The target was protein TonB from Catenovulum agarivorans, and the binder was a nanobody, numbered sequentially along its chain.

Target: MKIFVLLLTSTLSFASLTANAKVYLASELTADVQPIVRVAPRYPAKAARNGVIGHVALKFVINEYGAVTNVEVTESMPEGVFDREAIKAVSKWKYKPAIIDGAPVKVMQETRLDFSLGK

Starting nanobody: QVQLVETGGGLVQTGGSLRLSCKASGRGFSLYDMGWFRQAPGKERDFVAKIDFSGSSTTYADSVKGRFTISRDNASNMVYLLMNNLKPEDTAVYYCAALRDFSFNAENEEFYNYWGQGTQVTVSS

Co-folded model of the target and the binder:
């Protein structure tokens, strides 16, 4: 029946969502990203006992809800020592959702966590 | 990325008060923990106080606890240091500094990414 074809084309226009929405750079935002929660990492116990210091650089995506996703280590020193605790901490961070043209967007962010022992 | 300018320094008598201000310009002020450091003549630059990005957590050097108060206003991109009961040993150039990254040792100046030019505070006897 020709009437069913018209109804189906109307409903299919709503299904054009994409799974890989653009991830914006922080420089593309009109307002600065606004952190709400930044949980500190734990110092690994073996590293603390042995006086090991270092750092981890990470990149991640702040999603449309302000949650951190896609956490990746981009540099670590010493390799593998602080990575797990850095990822665990950054994965708990929260941000205010970034808005472009009235809609929430994904934003790529970078950070560095320094692991040093007190003076 | 961020530029910092301190104001409010000057000459004050022992027991007096000053409020230092730090204006941040550029992008990303809300990402930074903010600190105050000071350098007396012939000495290394010492930690004074730190306030986290949200303003909810503060840390002070032992020598200034109970006398100094750090605060911030994220709406105006300002950081303040209210200094009460000033002593001659508080005489120094005071620097505002910004920490983008996390550090377990935020009292160590080497982890701060951006610095102001400093403002002189002189406390007379």

Every structure here was modeled, and every verdict on binding is a prediction drawn from the modeled interface, not a measurement.

The first design put threonine in place of the binder's Ser103, a CDR3 residue that only grazed the target's Asp114 and Ser116. It ranked better and became the running best. Thr103 packed against Asp114 and hydrogen-bonded to it. Threonine keeps serine's hydroxyl and adds a branch that favors an extended backbone, which probably suited a CDR3 segment paired with a target strand.

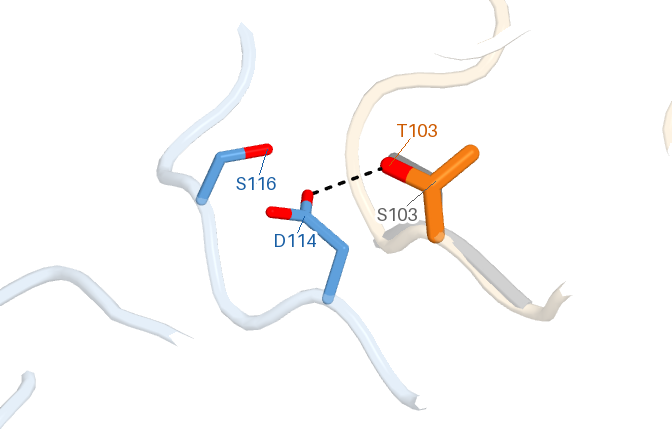
Ser103 to threonine near the target's Asp114 and Ser116, with the old side chain gray, the new one orange and target residues blue. Only one of the repeated predictions is pictured each time, with dashes for its possible hydrogen bonds; a bond that most other predictions lack is treated as absent in the text.

Next came isoleucine in place of Phe104, which lay against the target's Pro41, Tyr43 and Phe115 and shared a backbone hydrogen bond with Asp114. The design ranked far worse. Isoleucine still reached Tyr43 and Phe115 but lost Pro41 and the backbone bond, suggesting that a hydrophobic side chain also needed the ring's shape and reach.

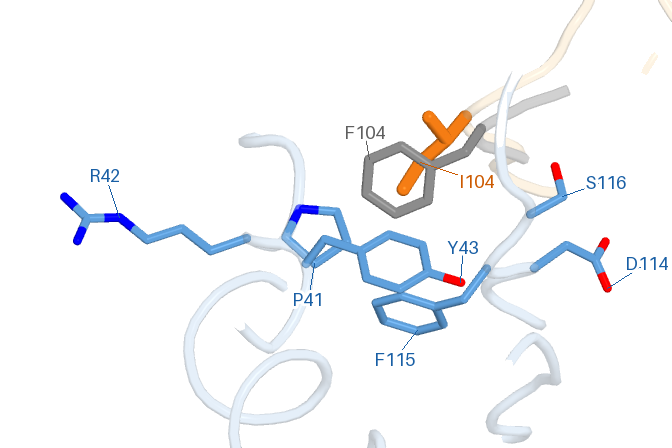
Phe104 to isoleucine, with the target's Pro41, Tyr43 and Phe115.

One design combined tyrosine in place of Arg27, glutamate in place of Asp101 and glutamine in place of Phe104. Arg27, in CDR1, had formed a salt bridge with the target's Asp32 and bonded to its Leu29 backbone. Asp101 had packed against the target's Arg112 and bonded to its backbone, while Phe104 had filled the aromatic site. The combination ranked far worse, and no reliable binding pose emerged. Losing the salt bridge or the ring could have contributed, but the swaps could not be separated.

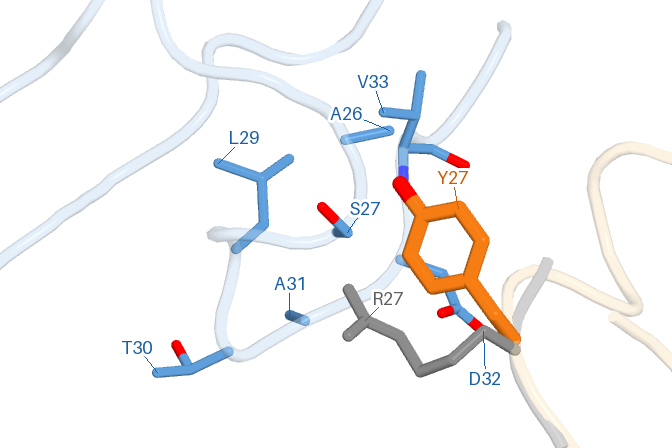
Arg27 to tyrosine, laid onto the earlier pose near the target's Leu29 and Asp32.

Another put asparagine in place of Leu31, glycine in place of Asn105 and lysine in place of Phe111. Leu31 had rested on the target's Val33 and Pro35, with a backbone bond to Arg38. Asn105 had brushed target residues 116 to 118, and Phe111 had covered Asp114 and Ser116. This design ranked far worse, and its placement on the target was uncertain. Removing two hydrophobic side chains while loosening CDR3 was a plausible joint cause.

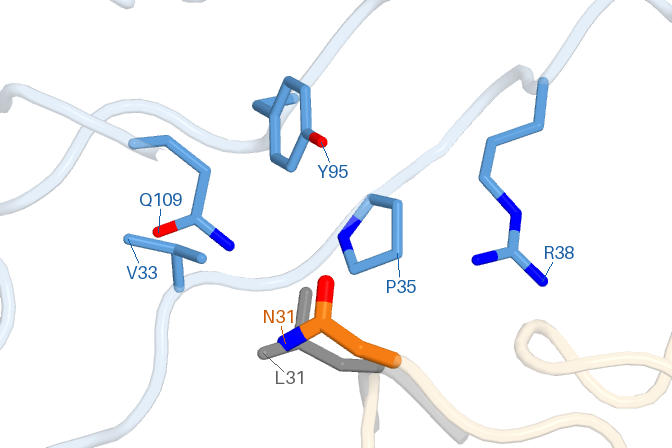
Leu31 to asparagine, with the target's Val33, Pro35 and Arg38.

Asparagine then went in place of Thr103, which packed on and hydrogen-bonded to the target's Asp114. The result ranked far worse. The packing survived but the bond did not, so an amide apparently could not stand in for the hydroxyl.

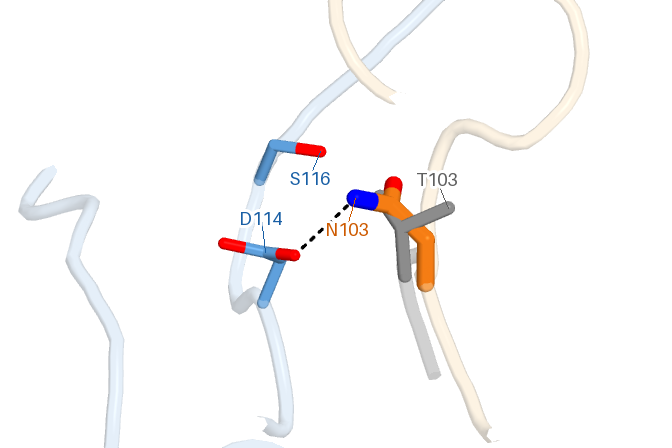
Thr103 to asparagine, with the target's Asp114 and Ser116.

In CDR1, leucine was tried in place of Gly28, whose backbone bonded to the target's Asp32. It ranked worse. Leucine kept that bond and added packing on Asp32, so the contacts did not explain the drop. The loop may have needed glycine's flexibility.

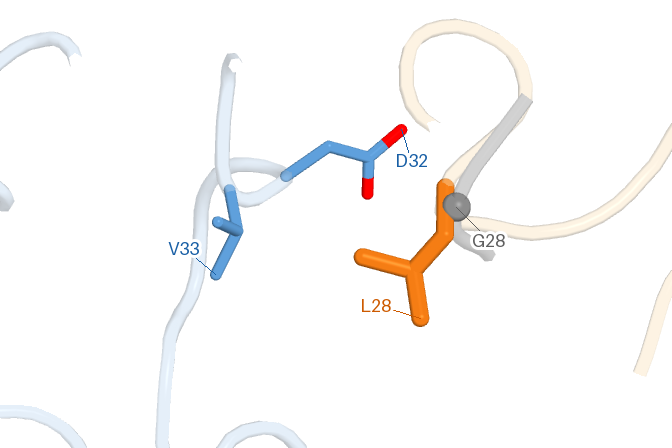
Gly28 to leucine, with the target's Asp32 and Val33.

Histidine in place of Thr103 changed the hydrogen-bond partner of the target's Asp114 again. This ranked far worse, although histidine both packed on Asp114 and bonded to it. The bond alone was evidently insufficient, and threonine's compact shape probably mattered.

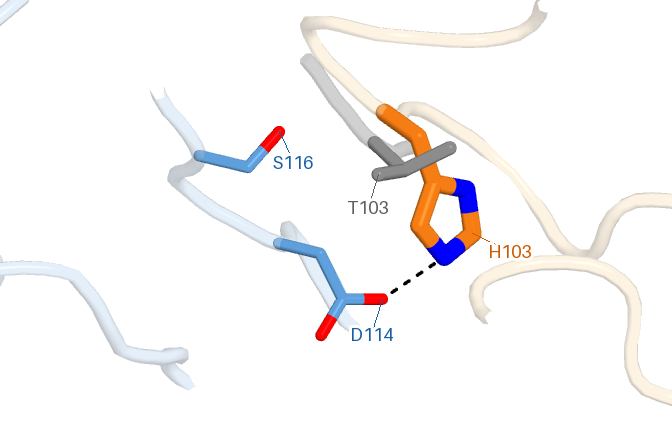
Thr103 to histidine, with the target's Asp114 and Ser116.

Glutamate in place of Thr103 altered the same contact with the target's Asp114. The design ranked far worse. Glutamate still packed there, but its hydrogen bond went to the target's Ser116. Neighboring negative charges may have hurt, though a preference for small hydroxyl-bearing residues would better account for all the swaps here.

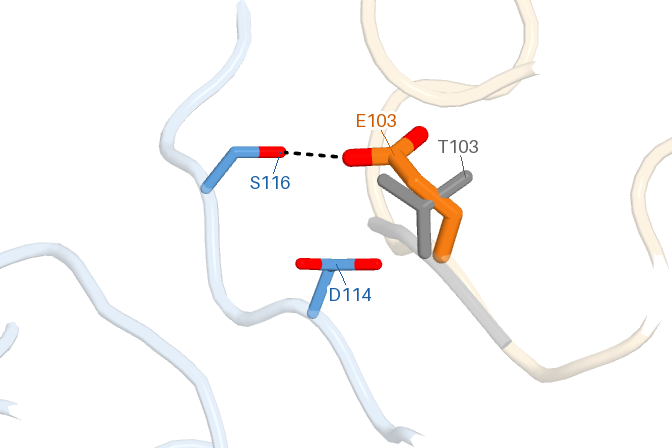
Thr103 to glutamate, with the target's Asp114 and Ser116.

The next design had alanine in place of Phe53, serine in place of Asp101 and tyrosine in place of Phe102. Phe53, in CDR2, had lain across the target's Pro35, Ile36 and Arg38, and Asp101 had engaged Arg112. Phe102 had packed on the target's Ala40, Pro41 and Leu113, pairing its backbone with Arg112 and Asp114. Together the swaps ranked far worse. Tyr102 kept those contacts, and Ser101 traded the Arg112 bond for one to Asp114. Ala53 reached only Arg38, and the binder's Leu31 lost Pro35, although its Ser54 moved against Pro35 and Ile36. The missing ring was a likely contributor, but was not tested alone here.

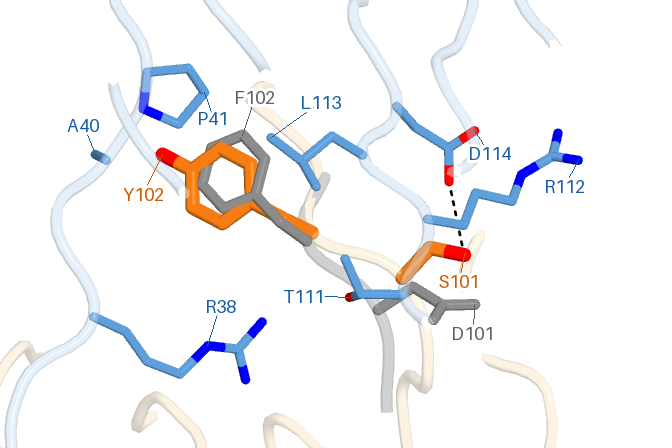
Phe102 to tyrosine and Asp101 to serine, with the target's Pro41, Arg112, Leu113 and Asp114.

A single swap followed, glutamine in place of Phe53, the ring covering the target's Pro35, Ile36 and Arg38. It ranked far worse. Glutamine hydrogen-bonded to Arg38 but left Pro35 and Ile36, and the binder's Leu31 lost its contacts with Pro35 and Arg38. The ring probably both covered this hydrophobic patch and helped seat CDR1.

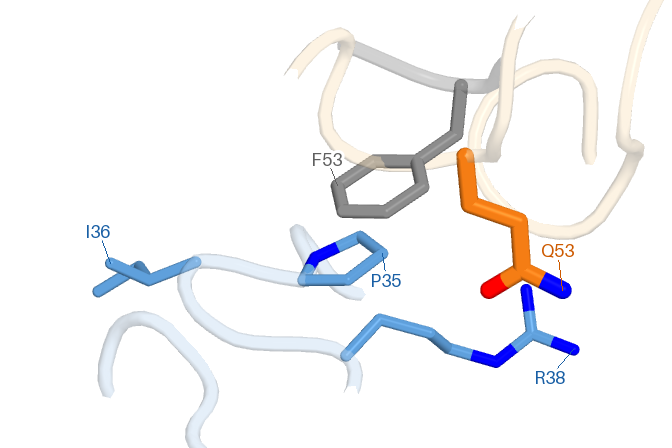
Phe53 to glutamine, with the target's Pro35, Ile36 and Arg38.

Three CDR3 swaps came together: aspartate in place of Asn105, glutamate in place of Ala106 and lysine in place of Glu110. Asn105 had only skimmed the target's Ser116, Leu117 and Gly118, and the other two had no consistent contact. The design ranked better, and all three swaps joined Thr103 in the running best. Asp105 made a backbone bond to Ser116 and packed on Gly118, while Thr103 gained a bond to Ser116. Glu106 and Lys110 still made no steady contact. The loop may have settled more closely along the strand, but no single swap could be credited.

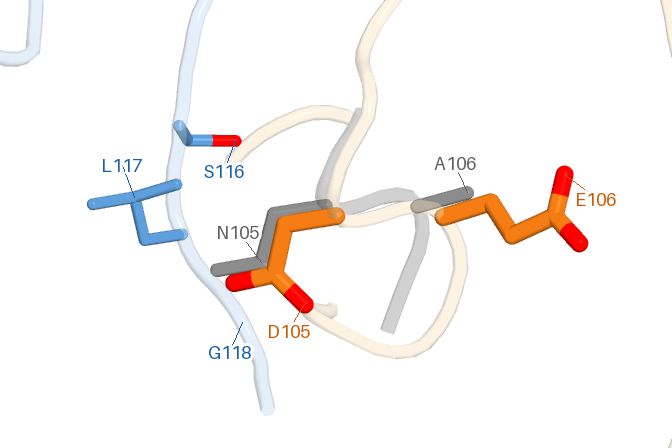
Asn105 to aspartate and Ala106 to glutamate, with the target's Ser116, Leu117 and Gly118.

Tyrosine in place of Phe104 added a hydroxyl to the ring nestled among the target's Pro41, Tyr43 and Phe115. That design ranked far worse. Tyrosine bonded to the backbone of Pro41 and Tyr43 but no longer packed on Pro41, and the binder's Thr103 lost its Ser116 bond. Making room for the hydroxyl probably shifted the ring, at a cost the new bonds did not repay.

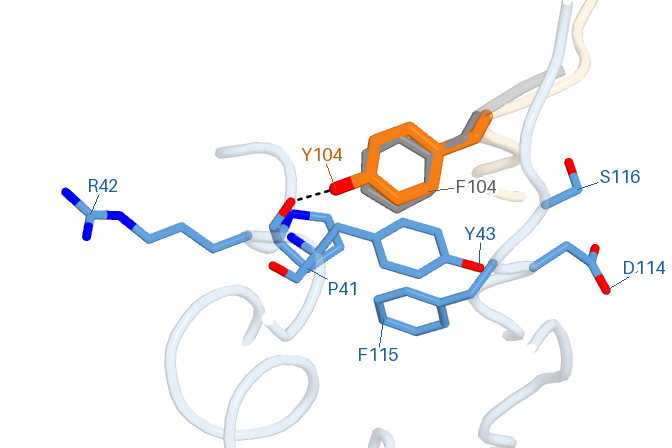
Phe104 to tyrosine, with the target's Pro41, Tyr43 and Phe115.

Valine went in place of Arg27, which bridged to the target's Asp32 and bonded to the backbone of Leu29 and Ala31. The swap ranked worse. Valine made only glancing contact with Asp32, and the binder's Ser30 lost its bond to the target's Val33. Arginine's length and charge had likely anchored this end of the interface.

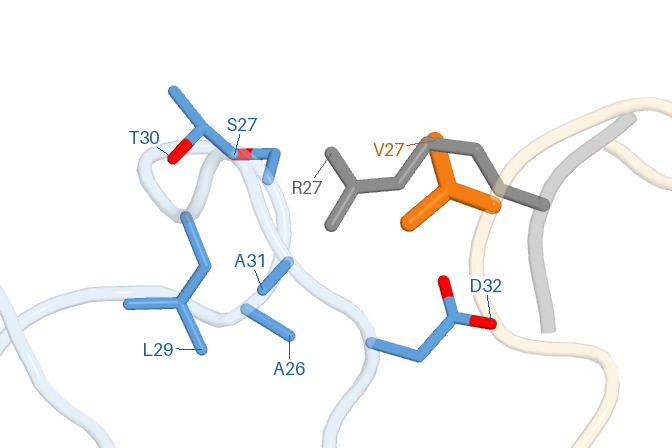
Arg27 to valine, with the target's Leu29, Ala31 and Asp32.

Tyrosine in place of Phe102 was then tested alone, where the ring met the target's Ala40, Pro41 and Leu113. It ranked worse. The packing and backbone pairing remained, though the binder's Thr103 lost its Ser116 bond. The contacts explained little, but the hydroxyl may have been poorly accommodated in a nonpolar site.

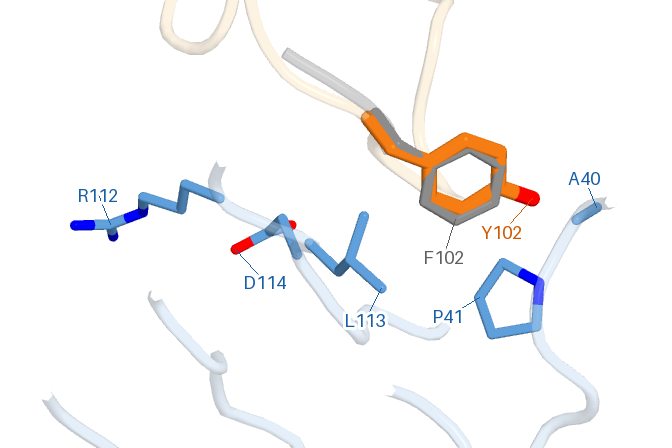
Phe102 to tyrosine, with the target's Ala40, Pro41 and Leu113.

Tryptophan in place of Phe104 enlarged the ring contacting the target's Pro41, Tyr43 and Phe115. The design ranked far worse. Tryptophan packed on Arg42 instead of Pro41, and the binder's Thr103 and Asp105 both lost their bonds to Ser116. Like isoleucine and tyrosine, it gave up the Pro41 packing, suggesting a site closely fitted to phenylalanine.

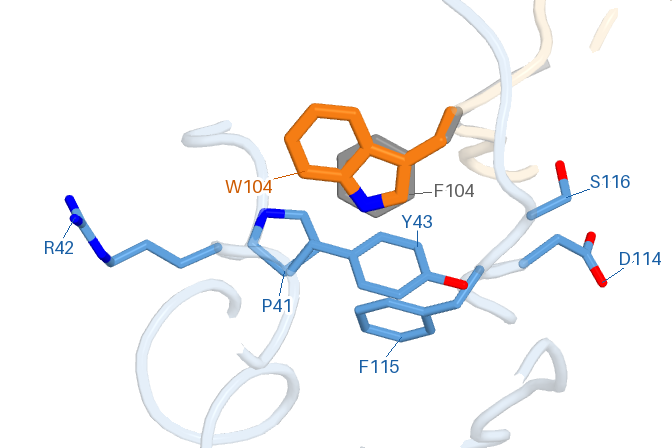
Phe104 to tryptophan, with the target's Pro41, Arg42, Tyr43 and Phe115.

A further design put leucine in place of Tyr32, serine in place of Asp105 and arginine in place of Phe111. Tyr32 had lightly touched the target's Arg38, Asp105 had contacted Ser116 and Gly118, and Phe111 had rested on Asp114. It ranked far worse, and the model could not dock it with confidence. Both designs with a positive charge at binder position 111 ended this way, but each carried other swaps, leaving the cause open.

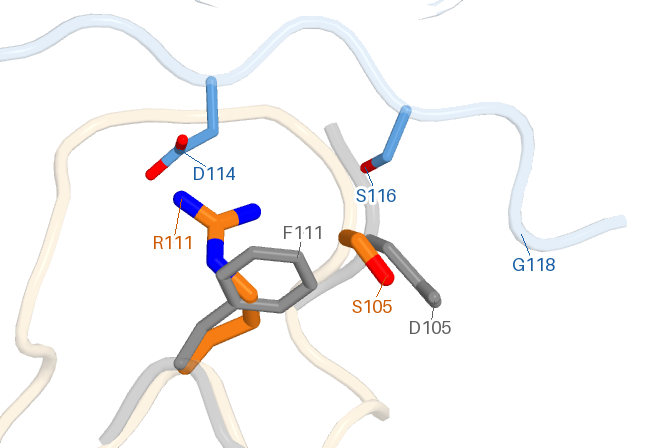
Asp105 to serine and Phe111 to arginine, laid onto the earlier pose near the target's Asp114, Ser116 and Gly118.

Tyrosine was tried in place of Asp101, which in the running best simply packed against the target's Arg112. The design ranked better and became the running best. Tyr101 contacted the target's Thr111 as well as Arg112. Its broad ring probably covered more of the strand, and aromatic faces generally pair well with arginine.

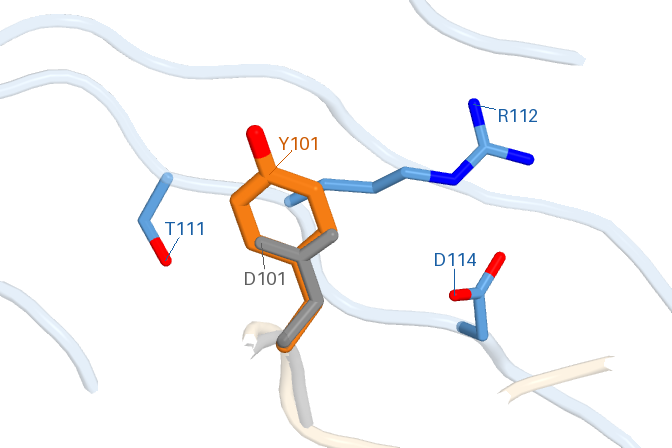
Asp101 to tyrosine, with the target's Thr111, Arg112 and Asp114.

That design was the best overall. Carrying Tyr101, Thr103, Asp105, Glu106 and Lys110, it ranked far better than the start and had a confidently predicted interface.

Final nanobody: QVQLVETGGGLVQTGGSLRLSCKASGRGFSLYDMGWFRQAPGKERDFVAKIDFSGSSTTYADSVKGRFTISRDNASNMVYLLMNNLKPEDTAVYYCAALRYFTFDEENEKFYNYWGQGTQVTVSS

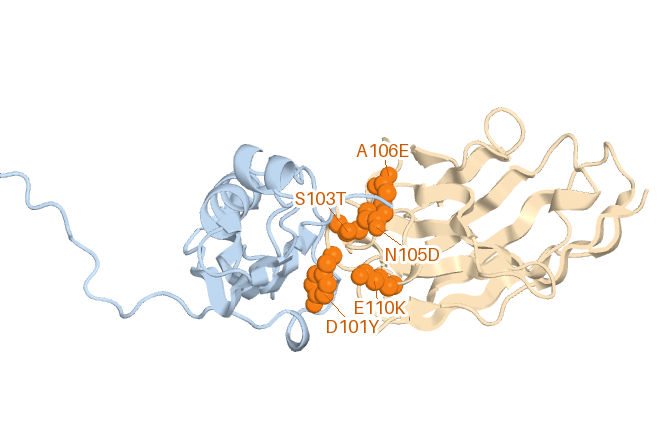
The final complex, with the target pale blue, the binder pale orange and side chains that differ from the start as orange spheres.

For this target, the predictions favored a CDR3 paired backbone to backbone with the strand around Arg112 and Asp114. On the binder, that meant tyrosine at 101 over the target's Arg112, phenylalanine at 102 against Ala40, Pro41 and Leu113, a compact threonine at 103, and phenylalanine at 104 among Pro41, Tyr43 and Phe115. Asp105, Glu106 and Lys110 were supported only as a group, and the case for keeping Leu31 and Phe111 also rested on combined swaps.

Beyond CDR3, the predictions favored Phe53 over the target's Pro35 and Ile36, Arg27 beside its Asp32, and glycine at binder position 28. The binder's Asp33, never varied, kept a salt bridge to the target's Arg38. The changes to avoid were larger side chains at 103, hydroxyls on the rings at 102 and 104, a different shape at 104, and trading the ring at 53 for a hydrogen bond.